# Designing a nanobody against an SRPBCC family protein

The target is an SRPBCC family protein from Nocardiopsis: MIHVRTIAIDAPPAEVWRILSEVGLWPEWLPTAEWIQVEGGPLHEGQRVRLKQPDRAPVGYRVAEVRPGEAFTWGRSGPLYREQAGHRVEPDGAGGSLATLAFRLSGPLGDLAGRIGAEKVRGMVEQEAAALKERAEAGRARRPARDR

The starting nanobody, numbered sequentially along its chain, is: QVQLVETGGGLVQAGGSLRLSCAASGRTSSIVAMAWFRQAPGTEREFVALIWRSGKTQYADSVKGRFVISRDNDKNMAYLQMNSLKSEDTAIYYCGAITRSSGFVGPHPEAIAYWGQGTQVTVSS

Predicted starting complex, target first:
């Protein structure tokens, strides 16, 4: 199962990336992040992250890839499943951003769980995209119009 | 190097109200959230309420609708207004601060970088 959502955000790509990549602060703005534990400082490949979501036991992820300013992925796996989350930010060509959130669940247990929970996963990804947009656009409103 | 001092604890009858205050001093610019936790005898310290520097709040289900957390950013103060108190609310209440350098963030005791000494709240029936 895979769900991919791309949204337009009226904020510069650097600001959207800053909000998204500061994963230790997700509980402030992201309703699906009840608490988070981040090892080893700023976002980097191989970093371990434990995330608690509502109605789910805490889950450990490992950061698989980081393209600074552009994208990062993390995931977890067992013998019968693989879970991956992707996060990407790109310019929209007009001073704003396109943000892409993706969730993939695969393997025998992953495929079964994805079939049963597909609507819940879709709802969570949509909620996360909307929260990112709201946070980034609010930050744009508070920034100075010109630099001294 | 943040210091937290709680005030406002005491004895109150069931159904009553009490207001706790937490004063933060030292390197307060590093604080991203302030929180209240409580501990009754024989239990673990449990989350009560949290307020982010942005003003966004979170509450434990057991206190929603009865307790209100607020802050005064200029004075580095956090407040907990406790209404409709029950005997189950009897506990030592602790103020906590979450900082930018914390690796653990959220409504959890391990996220707290600095604790106050606690203030006793006793609700009599």
């Amino acid at each position: 199962m895979i769900h991919v959502r791309t949204i337009a955000i009226d904020a510069p790509p650097a600001e959207v990336w800053r909000i998204l990549s500061e994963v230790g602060l997700w509980p402030e703005w992201l309703p699906t992040a009840e608490w988070i534990q981040v090892e080893g400082g700023p976002l980097h490949e191989g970093q371990r992250v434990r995330l608690k979501q509502p109605d789910r036991a805490p889950v450990g992820y490992r950061v698989a890839e980081v393209r600074p300013g552009e994208a990062f992925t993390w995931g977890r796996s067992g013998p019968l499943y693989r879970e991956q989350a992707g996060h990407r930010v790109e310019p929209d060509g007009a001073g704003g951003s396109l943000a892409t959130l993706a969730f993939r669940l695969s393997g025998p247990l992953g495929d079964l769980a994805g079939r049963i929970g597909a609507e819940k996963v879709r709802g969570m990804v949509e909620q996360e995209a909307a929260a990112l947009k709201e946070r980034a656009e609010a930050g744009r409103a508070r920034r100075p119009a010109r630099d001294r | 190097q943040v210091q937290l001092v709680e005030t406002g604890g005491g004895l109150v009858q069931a159904g009553g109200s009490l207001r706790l205050s937490c004063a933060a001093s030292g390197r307060t610019s590093s604080i991203v959230a302030m929180a209240w936790f409580r501990q009754a005898p024989g239990t673990e310290r449990e989350f009560v309420a949290l307020i982010w520097r942005s003003g966004k709040t979170q509450y434990a289900d057991s206190v929603k609708g009865r307790f209100v957390i607020s802050r005064d950013n200029d004075k580095n103060m956090a407040y907990l207004q406790m209404n409709s108190l029950k005997s189950e609310d009897t506990a030592i209440y602790y103020c906590g601060a979450i900082t930018r350098s914390s690796g653990f963030v959220g409504p959890h005791p391990e996220a707290i970088a600095y604790w106050g000494q606690g203030t006793q709240v006793t609700v009599s029936s």

Every structure and outcome described here is computed, and none has been measured.

## The CDR3 loop and CDR2 position 54

The first mutant, Phe104Gly with Pro107Gly, may well bind less tightly than the starting design, by prediction. Neither binder can be placed reliably on the target, so contacts cannot explain the result. The added glycines may make CDR3 more flexible and costlier to order.

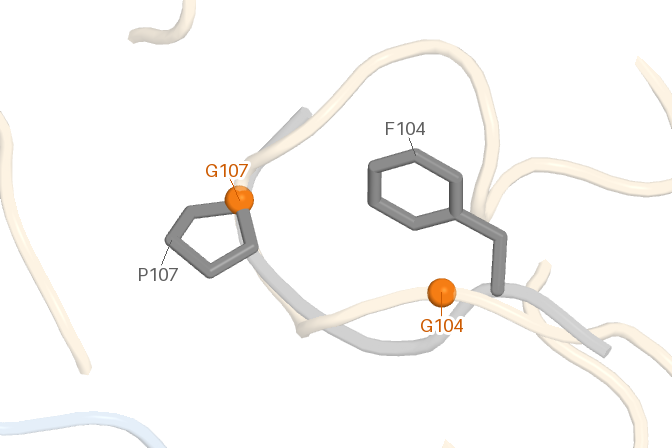
Phe104Gly and Pro107Gly, with the old binder overlaid on the new pose; close-ups show old side chains gray, new ones orange and target residues blue, though none is near enough here. Throughout, dashed lines are the polar contacts of just the one model drawn; some don't hold up in repeat predictions, and the text doesn't count them.

With Gly103Asn and Phe104Asn, predicted affinity seems lower than that of the start. A small polar amide replaces an aromatic ring at 104, but the binding geometry is too uncertain to show what that costs.

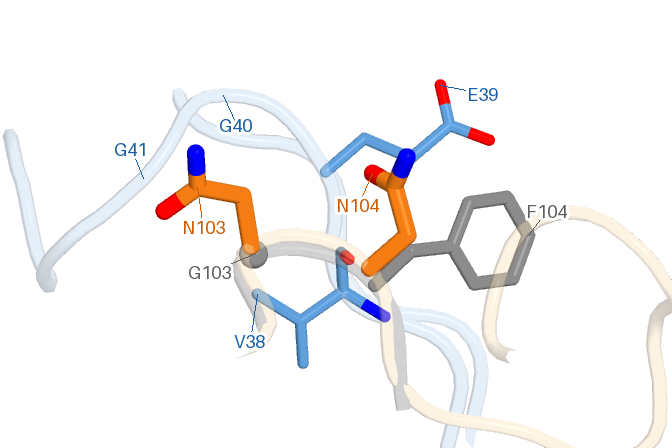
Gly103Asn and Phe104Asn near target Val38, Glu39 and Gly40, with the old binder overlaid on the new pose.

Per the model, Gly103Ser with Phe104Tyr probably lowers affinity relative to the start. Position 104 stays aromatic this time, yet no dependable pose emerges.

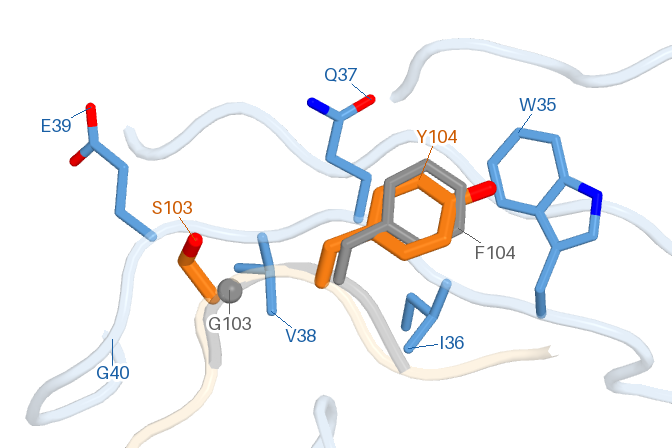
Gly103Ser and Phe104Tyr beside target residues Trp35 through Gly40.

The binder with Ser54Leu, Gly103Asn and Phe104Tyr is expected to bind less avidly than the start. Its placement is also unresolved, and the starting sequence remains the working design.

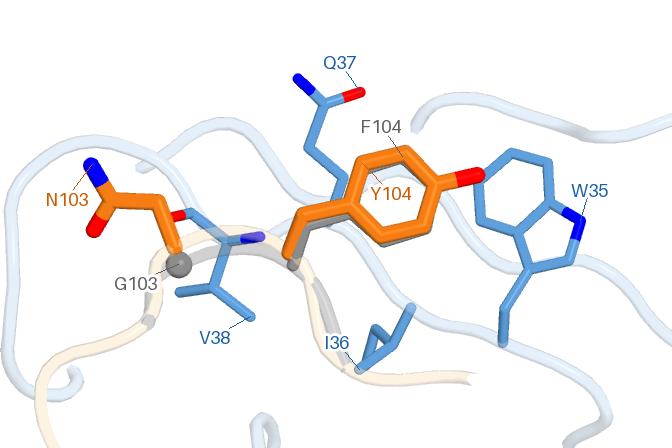
Gly103Asn and Phe104Tyr beside target Trp35, Ile36, Gln37 and Val38.

Taken together, Ser54Asn, Phe104Lys and Gly106Ser may well loosen predicted binding. All three new side chains are polar or charged, but without a settled interface the cause stays open.

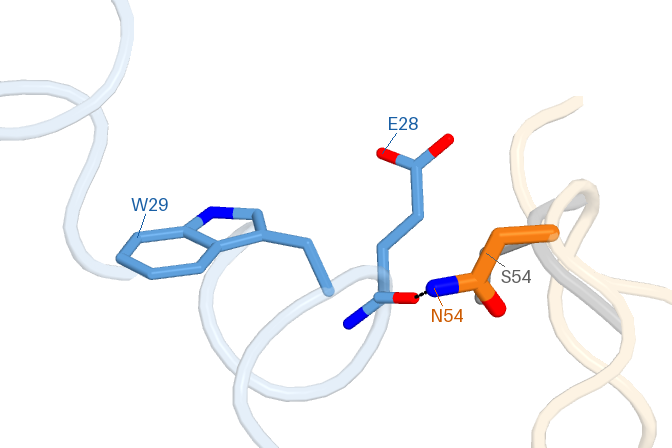
Ser54Asn near target Glu28 and Trp29, with the old binder overlaid on the new pose.

With Ser54Leu, Phe104Tyr and Val105Phe, computed affinity appears far higher than that of the start, and this mutant becomes the working design. A well-defined pose now emerges. In CDR2, Leu54 lies against target Glu28 and Arg135 and forms a backbone hydrogen bond to Glu28. In CDR3, Tyr104 rests on target Trp35 and Gln37. Phe105 nestles against target Gly24, Leu25 and Ile36, and its backbone hydrogen-bonds to that of Ile36.

This nonpolar patch plausibly suits a phenyl ring better than a short valine. Leu54 and Tyr104 brought no gain earlier alongside Asn103, which suggests that adding Phe105, keeping Gly103, or both are important. No mutant separates these effects.

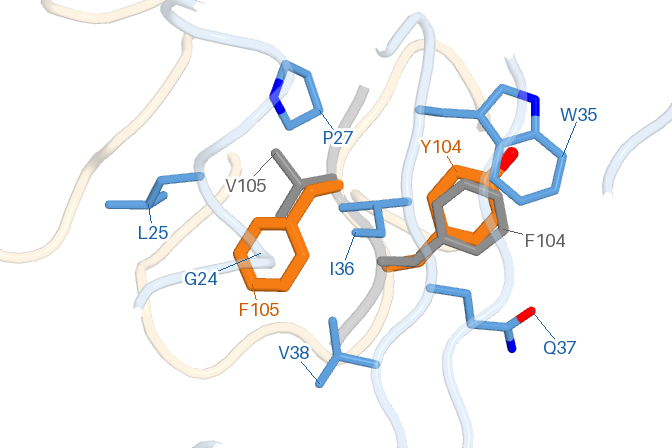
Val105Phe and Phe104Tyr with target Gly24, Leu25, Trp35, Ile36 and Gln37.

## CDR2 and the target surface around Glu28

Per the model, combining Trp52Val, Tyr104Met and Glu110Gln probably lowers affinity sharply. In the working design, Trp52 covers target Pro27 and Glu28, Tyr104 meets target Trp35 and Gln37, and Glu110 has no lasting partner. The mutant loses its defined pose, perhaps because valine and methionine cannot replace broad, flat rings.

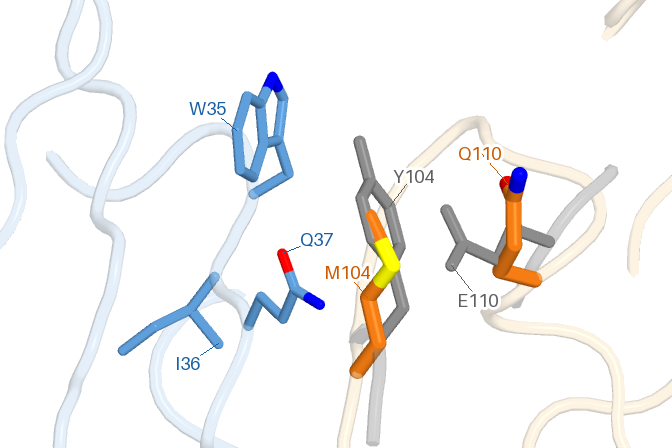
Tyr104Met and Glu110Gln, with target Trp35, Ile36 and Gln37.

The binder with Trp52Phe and Lys56Leu is predicted to bind far less avidly than the working design. Lys56 had hydrogen-bonded to the backbone of target Pro27 and Leu30 while lying along Glu28. A leucine side chain cannot donate such bonds, and phenylalanine offers target Pro27 less surface than tryptophan. Either loss could explain why the mutant has no reliable placement.

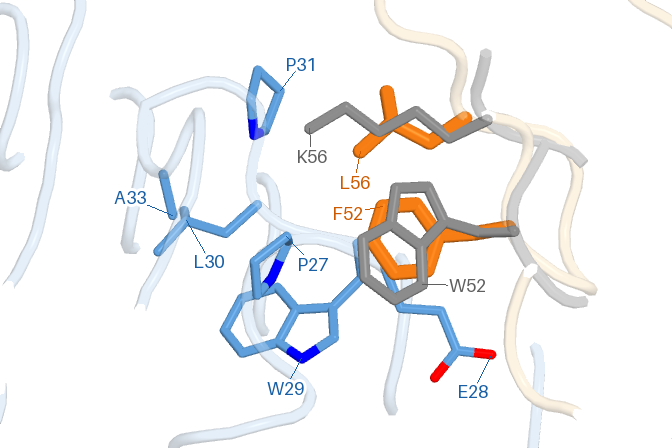
Lys56Leu and Trp52Phe near target Pro27, Glu28, Trp29 and Leu30.

As a pair, Arg53Ser and Leu54Phe may well weaken modelled binding. Binder residue 53 only grazes target Glu28, before and after. Phe54 keeps leucine's contacts with target Glu28 and Arg135 and also reaches Arg142. The contacts do not explain the decline, a reminder that touching more residues need not help.

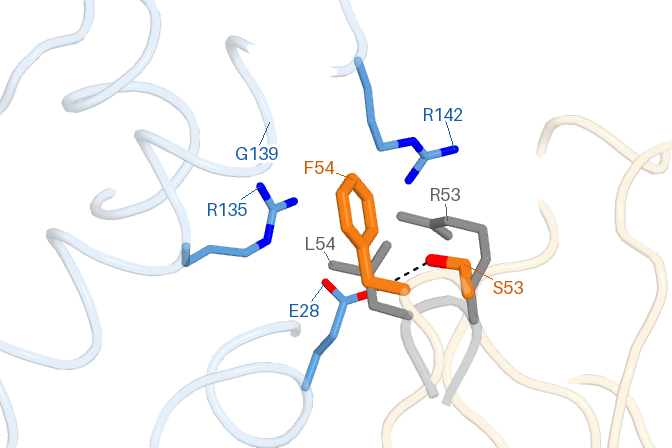
Leu54Phe and Arg53Ser with target Glu28, Arg135 and Arg142.

With Leu54Ile and Glu110Asn, predicted affinity seems lower than that of the working design. Ile54 still leans on target Glu28, but lacks leucine's backbone hydrogen bond to it and the contact with target Arg135. Binder position 110 has no steady partner in either form, so the likelier cause is isoleucine's shape, which branches closer to the backbone.

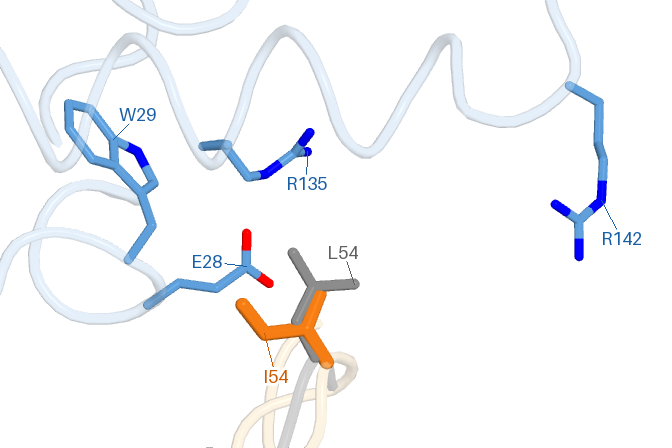
Leu54Ile with target Glu28, Trp29, Arg135 and Arg142.

Per the model, Ser29Phe with Arg53Lys probably boosts affinity, and both substitutions enter the working design. Where Arg53 only brushed target Glu28, Lys53 makes a backbone hydrogen bond to it. The positive charge is conserved, so the slimmer lysine may simply let the loop sit better. Position 29 in CDR1 makes no persistent target contact as serine or phenylalanine, although an indirect contribution remains possible.

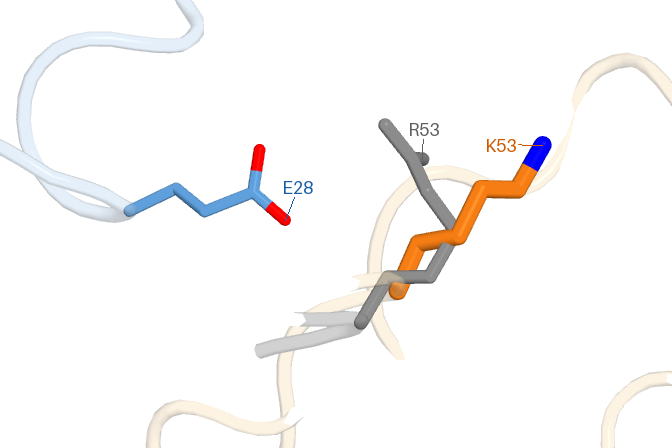
Arg53Lys beside target Glu28.

## The binder loops and the target strand around Ile36

The binder with Lys53Arg and Phe105Leu should, by prediction, bind far less avidly than the updated working design. Lys53 had bonded to target Glu28, and Phe105 had rested against target Gly24 and Ile36; now the pose is uncertain. Arg53 was compatible with a defined pose earlier, so suspicion falls mainly on Leu105. Being hydrophobic may not suffice there without the ring's size and shape.

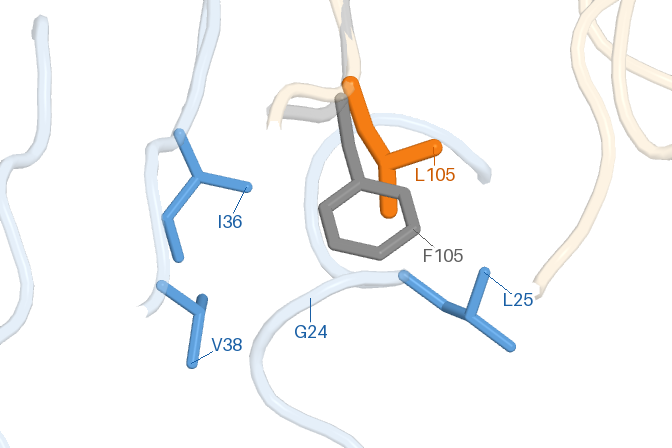
Phe105Leu with target Gly24, Leu25, Ile36 and Val38.

In combination, Arg100Thr and Phe105Pro may well leave predicted binding far weaker. Threonine cannot reproduce the salt bridge from Arg100 to target Glu22. Proline lacks both the aromatic ring and a backbone NH, which could disrupt packing and backbone pairing with target Ile36. No trustworthy pose remains to show which loss matters more.

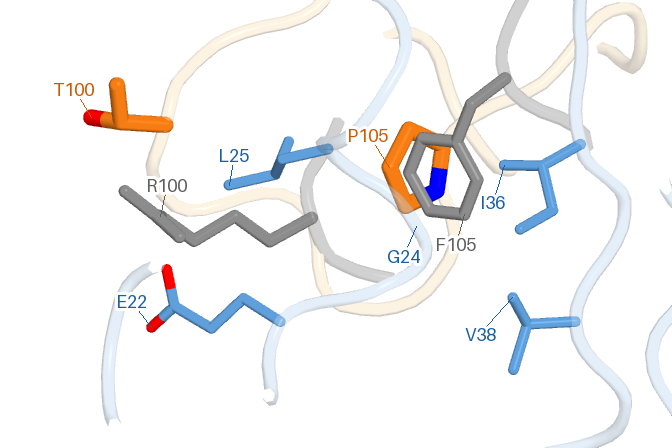
Phe105Pro and Arg100Thr with target Glu22, Gly24, Leu25 and Ile36.

With Arg100Asn, Tyr104Lys and Phe105Leu, computed affinity appears far below that of the working design. This mutant removes the charge that paired with target Glu22 and the rings that met target Trp35 and Ile36. It has no settled pose, and the loss cannot be assigned to any one substitution.

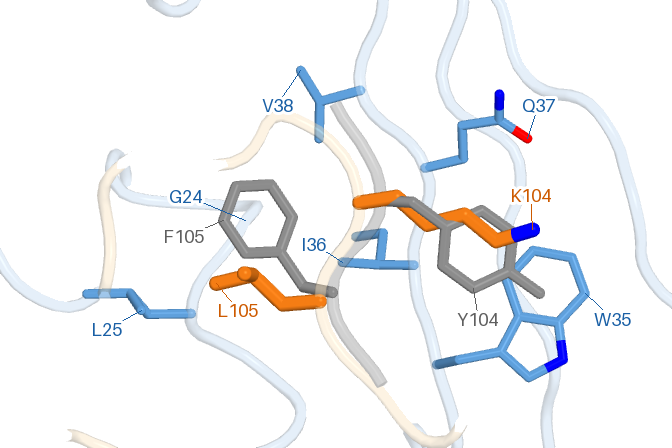
Phe105Leu and Tyr104Lys with target Gly24, Trp35, Ile36 and Gln37.

Per the model, Phe105Tyr with Gly106Leu probably lowers affinity greatly, and the placement becomes unreliable. Tyrosine keeps the ring but could force a hydroxyl into the nonpolar contact with target Gly24 and Ile36. Gly106 only skimmed target Glu34 and Trp35, and leucine might crowd them or restrict the loop's backbone.

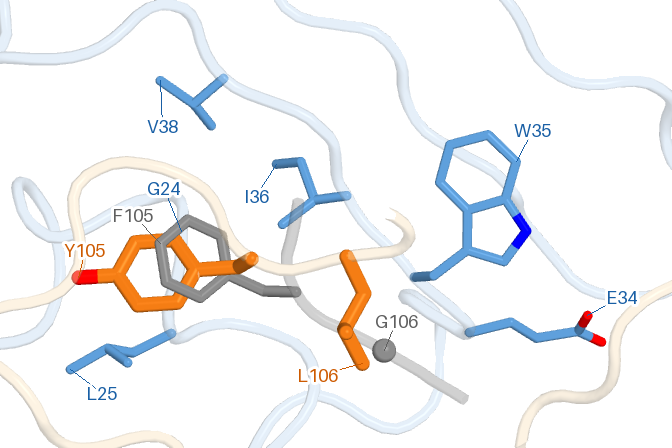
Phe105Tyr and Gly106Leu with target Gly24, Glu34, Trp35 and Ile36.

The binder with Trp52Lys, Lys53Asn and Tyr104Leu is expected to bind far less avidly than the working design. It gives up the tryptophan over target Pro27, the lysine bonded to target Glu28 and the tyrosine against target Trp35 and Gln37. No clear pose survives, consistent with a need for aromatic surfaces in these loops, though the substitutions are not tested separately.

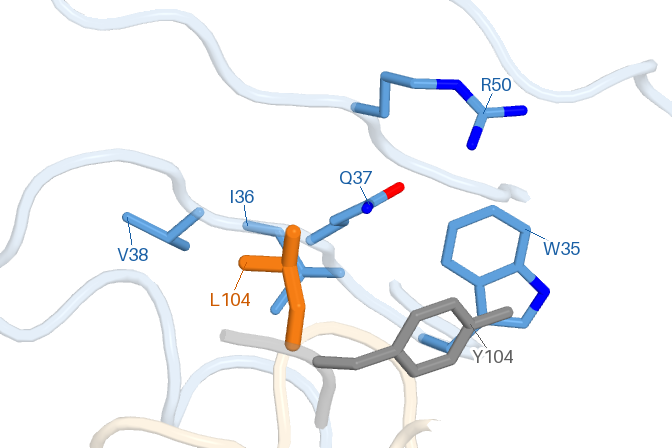
Tyr104Leu near target Trp35, Gln37 and Arg50, with the mutant overlaid on the earlier design's pose.

## The whole interface

The best design overall carries Ser29Phe, Arg53Lys, Ser54Leu, Phe104Tyr and Val105Phe. It has a confidently modelled interface and is predicted to bind far better than the start.

Its sequence is: QVQLVETGGGLVQAGGSLRLSCAASGRTFSIVAMAWFRQAPGTEREFVALIWKLGKTQYADSVKGRFVISRDNDKNMAYLQMNSLKSEDTAIYYCGAITRSSGYFGPHPEAIAYWGQGTQVTVSS

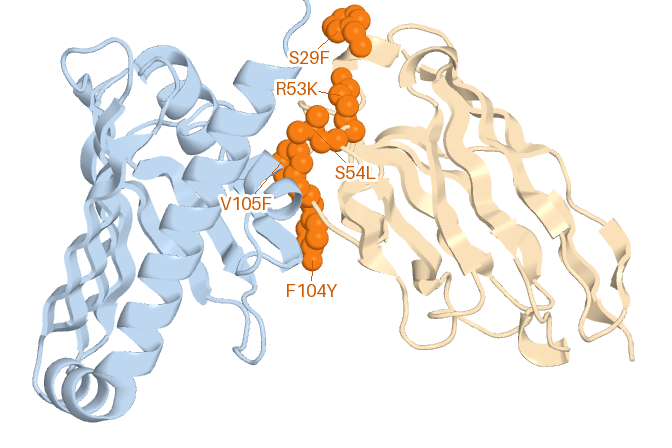
The final complex, with the target pale blue, the binder pale orange and side chains that differ from the start as orange spheres.

The predictions favor a CDR3 that pairs its backbone with the target strand, Gly103 with target Val38 and Phe105 with target Ile36. They favor phenylalanine at 105 against target Gly24 and Ile36, tyrosine at 104 over target Trp35 and Gln37, and a positive arginine at 100 opposite target Glu22. Binder Pro107 and Val32 add nonpolar contact with target Trp35 and Leu25, respectively.

In CDR2, the favored residues gather around target Glu28. A broad tryptophan at 52 covers it and Pro27, Lys53 and Leu54 make backbone hydrogen bonds to it, and the leucine also reaches target Arg135. Lysine at 56 supplies a hydrogen-bond donor for the target backbone at Pro27.

The predictions argue against replacing the rings at binder positions 52, 104 and 105, removing the positive side chains at 56 and 100, adding bulk at Gly103 or Gly106, and exchanging Leu54 for isoleucine or phenylalanine. Because every mutant combines substitutions, each of these single-position preferences remains an inference.